# Substitutions in a minibinder against a Saccharopolyspora zinc-finger protein

The site on this zinc-finger domain-containing protein from Saccharopolyspora posed a mixed chemical problem. Tryptophans, leucines and prolines lay among histidines and charged residues, so a binder had to cover greasy surface without stranding polar groups away from water.

Target sequence, possibly one domain of the protein: MYQPHPFHWAPADGKRHASTDPKPRKGYPTGFVVATLCGYQLAVENTTLAWLWETCPDCNAAAHVLAEVPMPPTVGAR

Starting 94-residue minibinder: SKAETKAVKEAAKKRKDKDGAAGAAVLLLVRYHGMSLKDARKFAKDLGISKKVRDIIIAHAKDLKKAIKIEGDDVNMDAFLFSFDVSLQRYNDQ

Predicted starting complex, target first:
């Protein structure tokens, strides 16, 4: 599996979450359960509209840590 | 398709973070529906996105189109979406 990025986005439960669970080449299919960086196990909804959901704040913070990209000073979640 | 583009536009209008939603929508439409850069700029303009933010969106869309030519289906959309989010936040903090 190609893994050039330290995490994967996973829209679920009304928000865009992040996971380090292995991702199939064509992405997590809808219904696939991932362990999110914010500490939940959630079923992915992989539809174009779900990808427009707001990002989970805790997942965003964890994603920045994993990617070694500092959080913006005034916003912890976007 | 024009119907899917319209549905994505309507969904983006509903989001609190219009700038972020517009960027995500453009990148997804470029990746999965072959949206041209001209159409992407019009899409963002129709959503009321400022010229400065539209320029950021289009810069990332250009990079995505280049990556699609090289990597095809292997292009890492997670990385492109994250990169745009970081650029937008840096712009908003300045």
């Amino acid at each position: 599996m190609y893994q050039p990025h330290p995490f994967h986005w996973a829209p679920a439960d009304g928000k865009r979450h992040a996971s380090t669970d292995p991702k199939p080449r064509k992405g997590y299919p809808t219904g696939f359960v991932v362990a999110t960086l914010c500490g939940y196990q959630l079923a992915v909804e992989n539809t174009t509209l779900a990808w427009l959901w707001e990002t989970c704040p805790d997942c965003n913070a964890a994603a920045h840590v994993l990617a070694e990209v500092p959080m913006p000073p005034t916003v912890g979640a976007r | 398709s024009k119907a899917e583009t319209k549905a994505v536009k309507e969904a983006a209008k509903k989001r609190k973070d219009k700038d972020g939603a517009a960027g995500a929508a453009v990148l997804l439409l470029v990746r999965y529906h072959g949206m041209s850069l001209k159409d992407a700029r019009k899409f963002a303009k129709d959503l009321g996105i400022s010229k400065k933010v539209r320029d950021i969106i289009i810069a990332h869309a250009k990079d995505l189109k280049k990556a699609i030519k090289i990597e095809g289906d292997d292009v890492n959309m997670d990385a492109f979406l994250f990169s745009f989010d970081v650029s937008l936040q840096r712009y908003n903090d300045q």

All structures and outcomes here were predicted rather than measured, and real binding may differ. Each variant made one substitution in the best binder so far, called the reference.

## 1. Asp93Ala

Predicted affinity after Asp93Ala stood above that of the start. In binder helix 5, aspartate had rested against target Pro73, whereas alanine only grazed Pro72. Removing a charge beside nonpolar rings probably helped, and this variant became the reference.

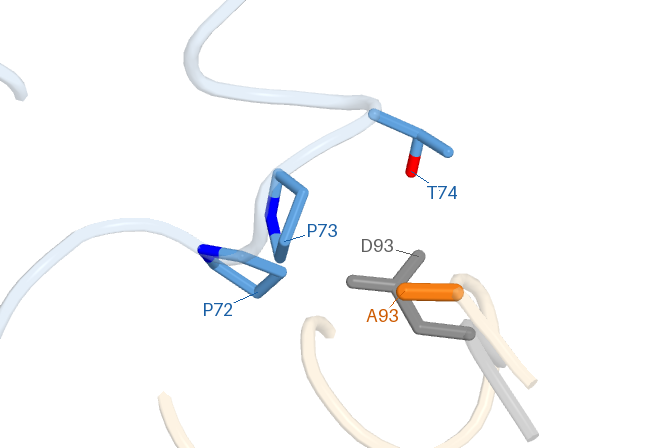
Asp93Ala near target Pro72 and Pro73, with the old side chain gray, the new one orange and target residues blue. In every panel, a dashed line is a polar contact in that particular model; the discussion ignores those that don't recur across predictions.

## 2. Phe80Arg

With Phe80Arg, the target was expected to be held far more weakly. The helix 5 phenylalanine had no consistent target partner, while arginine reached target Tyr2. That added contact did not explain the loss; perhaps phenylalanine, which was kept, supported the binder's own fold.

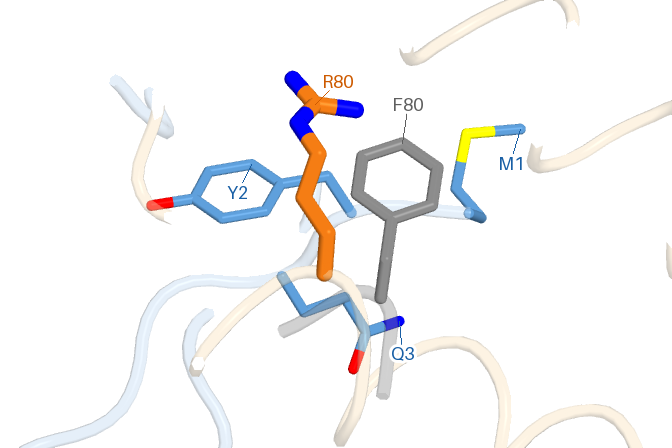
Phe80Arg with target Met1, Tyr2 and Gln3.

## 3. Val86Gly

Val86Gly badly hurt predicted binding. Valine in helix 5 had leaned on target Val69, and the glycine variant could not be placed reliably. Glycine offers no side chain for packing and destabilizes helices, either of which could have been responsible.

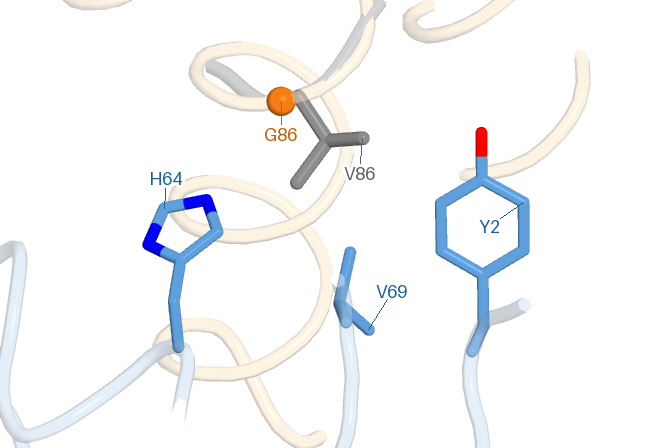
Val86Gly with target Tyr2, His64 and Val69.

## 4. Ala93Arg

With Ala93Arg, the binder was predicted to bind far less avidly. Alanine's light touch on target Pro72 gave way to an uncertain binding arrangement. Since alanine had also beaten aspartate, this end of helix 5 seemed to prefer something small and uncharged.

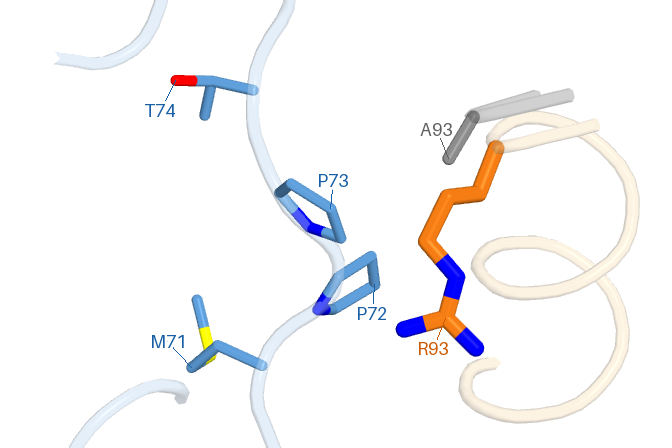
Ala93Arg beside target Met71 through Thr74.

## 5. Val8Met

The Val8Met variant had much higher computed affinity than the reference. Valine in helix 1 had met target Leu52, while methionine lay against both Leu52 and Thr48. Its longer, flexible, nonpolar chain probably covered this target helix more fully. The substitution was carried forward.

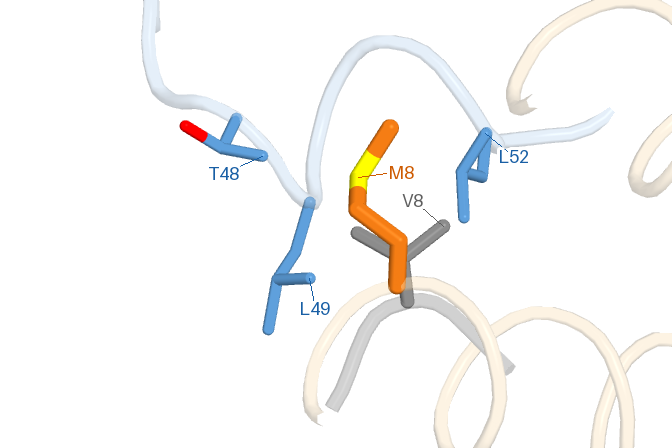
Val8Met with target Thr48, Leu49 and Leu52.

## 6. Phe82Tyr

Modelled affinity after Phe82Tyr fell below that of the reference. The helix 5 phenylalanine had nestled among target His5, Phe7, Trp9, Ala63, His64, Ala67 and Val69. Tyrosine kept most of this packing and hydrogen-bonded to His64, but lost His5. The new bond may not have repaid the cost of burying a hydroxyl.

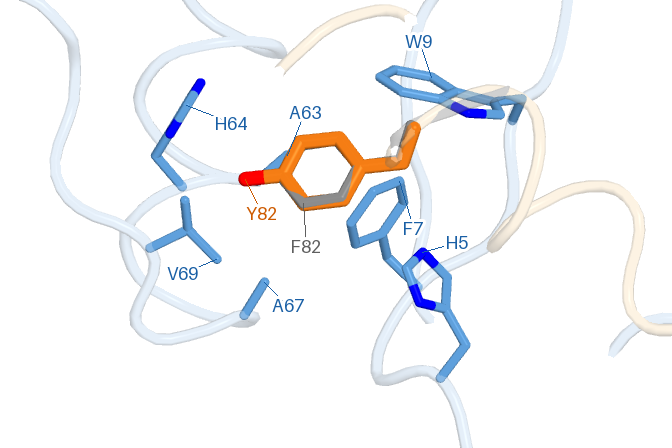
Phe82Tyr among target residues including His5, Phe7, Trp9 and His64.

## 7. Ala7Ser

Had Ala7Ser been adopted, the predicted hold on the target would have been about as tight. Both side chains only brushed target Leu49 from helix 1, so the added hydroxyl apparently had little to gain or disturb. Alanine stayed.

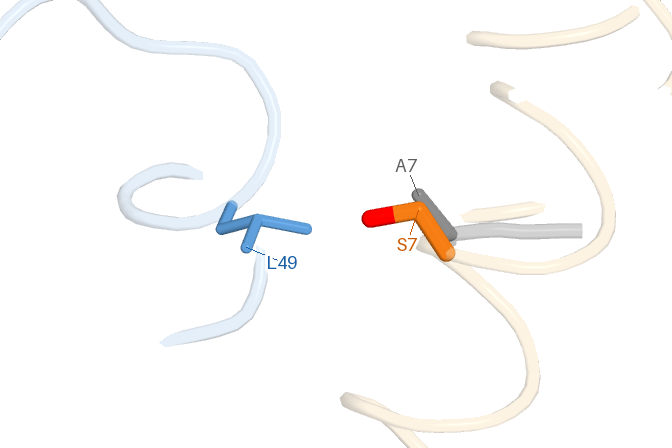
Ala7Ser beside target Leu49.

## 8. Ala11Ile

Ala11Ile hurt computed binding. In helix 1, isoleucine kept alanine's contact with target Leu49 and added Leu52. Binder Ala25 also met that leucine, and binder Arg15 hydrogen-bonded to its backbone. These gains left the decline unexplained, although a beta-branched residue generally suits a helix less well than alanine.

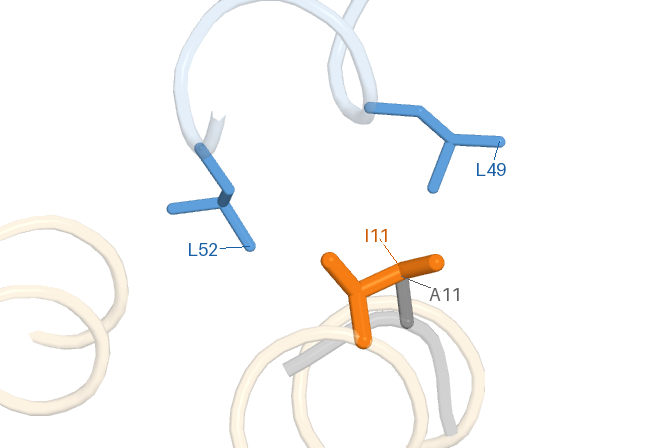
Ala11Ile with target Leu49 and Leu52.

## 9. Gln89Val

With Gln89Val, much less avid binding was expected. Valine in helix 5 still met target Pro72 but could not reproduce glutamine's hydrogen bonds to target Asn60 and His64, the likeliest cause. Binder Phe82 also lost target Ala63. New contacts from binder Arg15 and Ala25 around target Leu52 and Glu54 did not compensate.

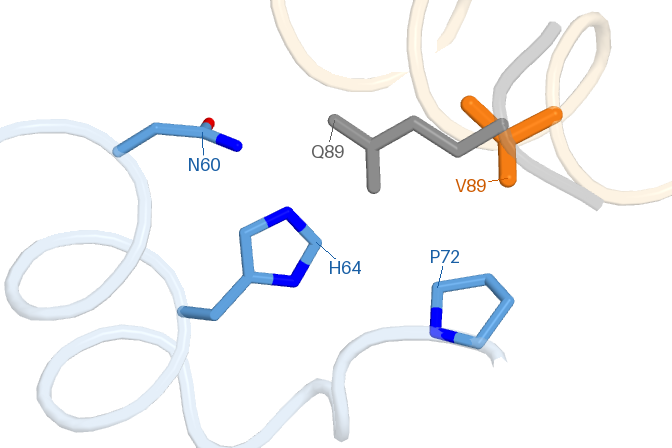
Gln89Val with target Asn60, His64 and Pro72.

## 10. Ala12Tyr

For Ala12Tyr, predicted affinity was far lower. Alanine in helix 1 had skimmed target Leu52, but tyrosine found no lasting partner. Although binder Arg15 gained contacts, binder Glu4 lost its packing against target Thr48, and binder Gln89 its hydrogen bond to target Asn60. The bulky ring may have shifted how the binder sat.

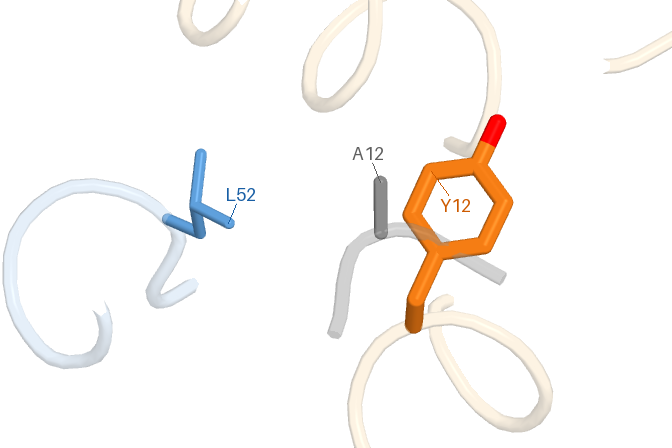
Ala12Tyr beside target Leu52.

## 11. Met8Thr

Computed affinity after Met8Thr stood far below that of the reference. Methionine had spanned target Thr48 and Leu52, whereas threonine yielded no trustworthy complex. Short and branched like the original valine, and polar as well, it probably covered that patch poorly.

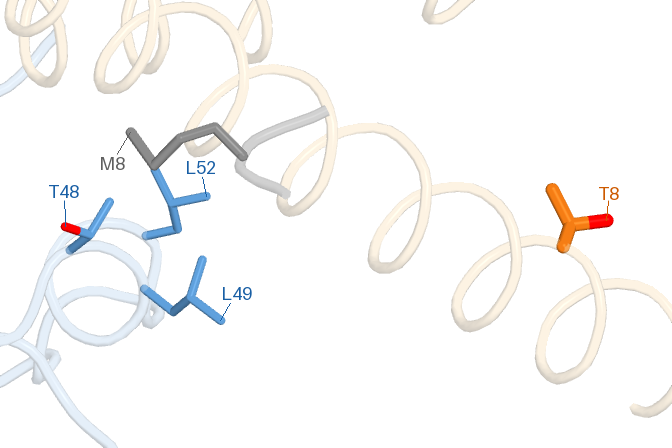
Met8Thr laid onto the reference's pose, with target Thr48, Leu49 and Leu52.

## 12. Ala12Lys

Ala12Lys was predicted to loosen the hold on the target greatly. Alanine had sat at the edge of target Leu52, and with lysine the binder's placement became uncertain. Taken with tyrosine, this suggested limited room, with charge a possible extra penalty.

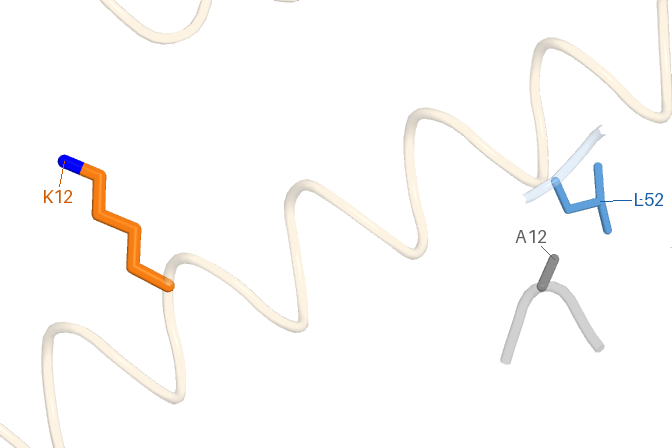
Ala12Lys superimposed on the reference's pose, beside target Leu52.

## 13. Ala24Arg

Ala24Arg helped modelled binding and entered the reference. From helix 2, alanine had scarcely reached target Arg16, Trp51 and Leu52. Arginine lay against Arg16 and Leu52 and hydrogen-bonded to the target backbone at Trp51, Leu52 and Trp53. In the binder's loop, Arg15 gained packing with target Leu52 and Glu54, and Asp17 with Glu54.

Arginine's guanidinium group is well suited to donating hydrogen bonds to backbone carbonyls. These gains plausibly outweighed repulsion from the nearby target Arg16.

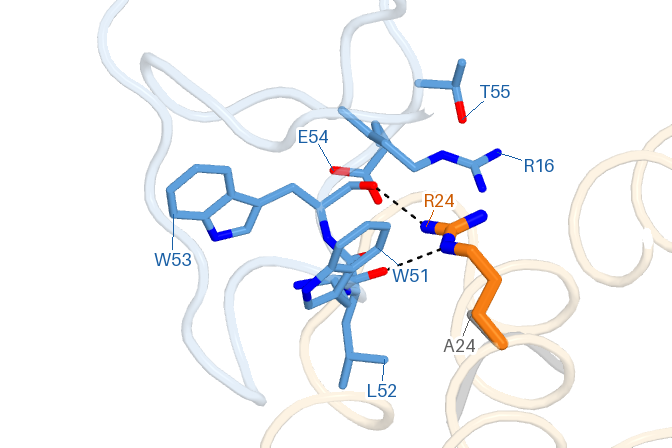
Ala24Arg with target Arg16 and Trp51 through Thr55.

## 14. Ala12Val

With Ala12Val, the binder was expected to bind much as before. Valine, like alanine, only grazed target Leu52, though binder Glu4 lost target Thr48 and binder Ala11 lost target Leu49. Modest bulk seemed tolerable where tyrosine and lysine had not been. Alanine was retained.

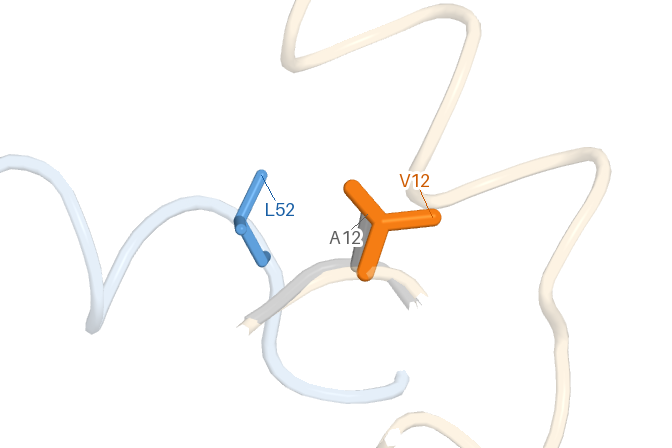
Ala12Val beside target Leu52.

## 15. Phe82Thr

The Phe82Thr variant had far lower predicted affinity. Threonine hydrogen-bonded to target His5 and Trp9 but packed only against His5 and Phe7, giving up the rest of the pocket. Binder Ala11 and Arg15 also lost contacts. As with tyrosine, hydrogen bonding seemed a poor exchange for a well-fitted nonpolar ring.

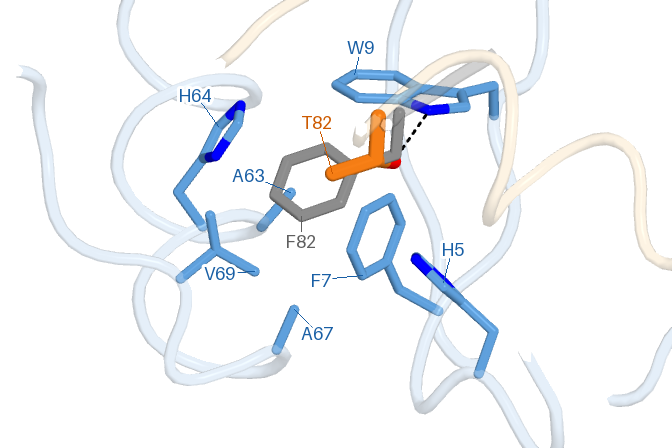
Phe82Thr among target residues including His5, Phe7, Trp9 and Val69.

## 16. Asn76Asp

Expected affinity after Asn76Asp stood below that of the reference. This binder loop position went from faint contact with target Tyr2 and His5 to equally faint contact with Pro4 and His5. The substitution added a negative charge, but the contacts offered no clear explanation.

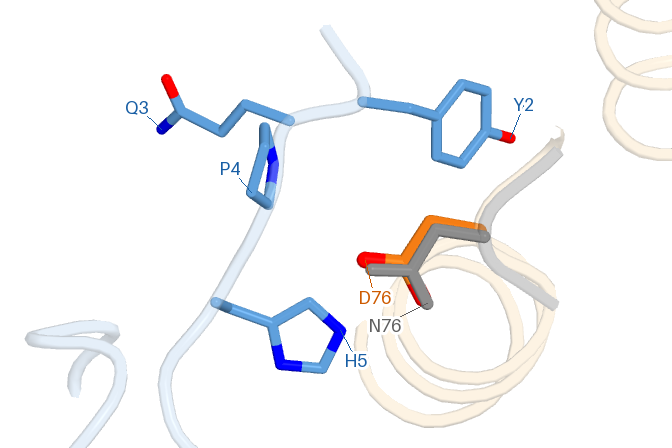
Asn76Asp near target Tyr2 through His5.

## 17. Arg90Phe

With Arg90Phe, the target was predicted to be held about equally tightly. Arginine in helix 5 had brushed target Val69 and Pro72, while phenylalanine settled against Met71 and Pro72. Binder Arg24 lost its packing with target Leu52, possibly offsetting the gain. The reference was unchanged.

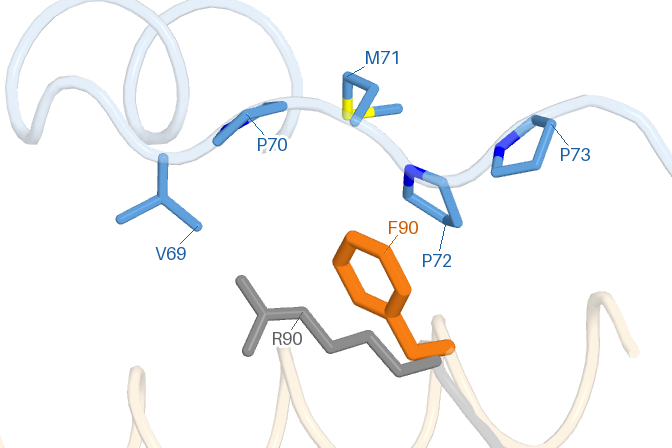
Arg90Phe along target Val69 through Pro73.

## 18. Arg90Ile

Arg90Ile was roughly neutral for computed binding and was not kept. Isoleucine made fuller contact with target Pro72 than arginine had, but binder Ala93 lost its packing there. One nonpolar contact apparently just replaced another.

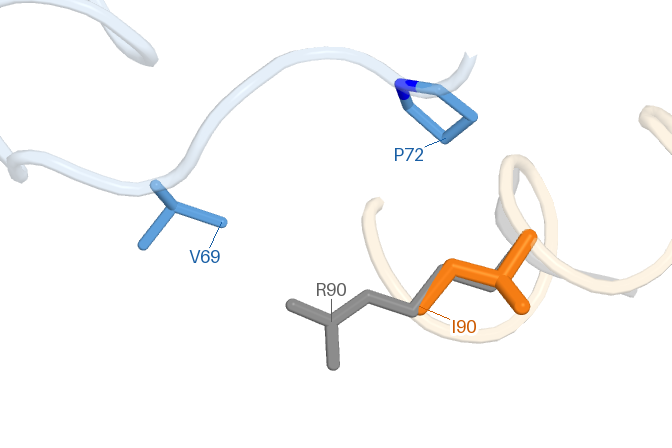
Arg90Ile with target Val69 and Pro72.

## The best design and what the target wanted

The best design combined Asp93Ala, Val8Met and Ala24Arg. It was predicted to bind far better than the start, with a confidently modelled interface.

Final sequence: SKAETKAMKEAAKKRKDKDGAAGRAVLLLVRYHGMSLKDARKFAKDLGISKKVRDIIIAHAKDLKKAIKIEGDDVNMDAFLFSFDVSLQRYNAQ

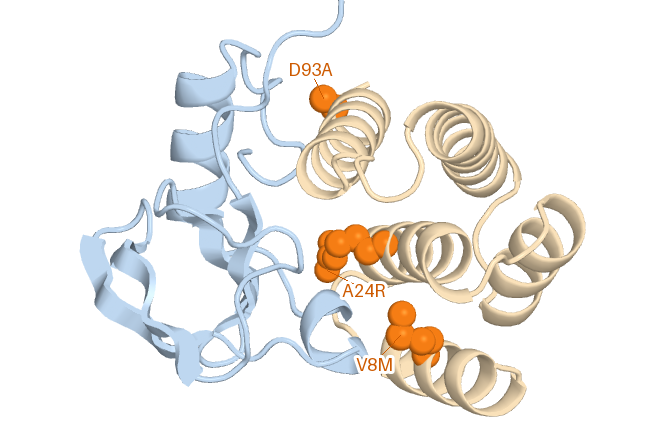
The final complex, with the target pale blue, the binder pale orange and side chains that differ from the start as orange spheres.

In binder helix 5, the predictions favored phenylalanine at 82 for the pocket around target Phe7, Trp9 and His64, valine at 86 against target Val69, and glutamine at 89 to hydrogen-bond with target Asn60 and His64. Binder Asp78 and Asp85 formed salt bridges with target Lys23 and Arg16, respectively, and binder Leu81 met target Trp9 and Trp51, though these positions were never varied.

Around target Leu52, the predictions favored a long nonpolar side chain at binder position 8 and an arginine at 24 that could reach the target backbone. Small residues suited binder positions 11, 12 and 93, while 7 and 90 tolerated the substitutions tried. Binder Phe80 and Asn76 were worth keeping despite little target contact.

The changes to avoid, by these predictions, were large side chains at 12, charge at 93, glycine at 86, a short polar residue at 8, hydroxyl-bearing replacements at 82 and loss of hydrogen bonding at 89. Extra contacts alone were an unreliable guide to a better design.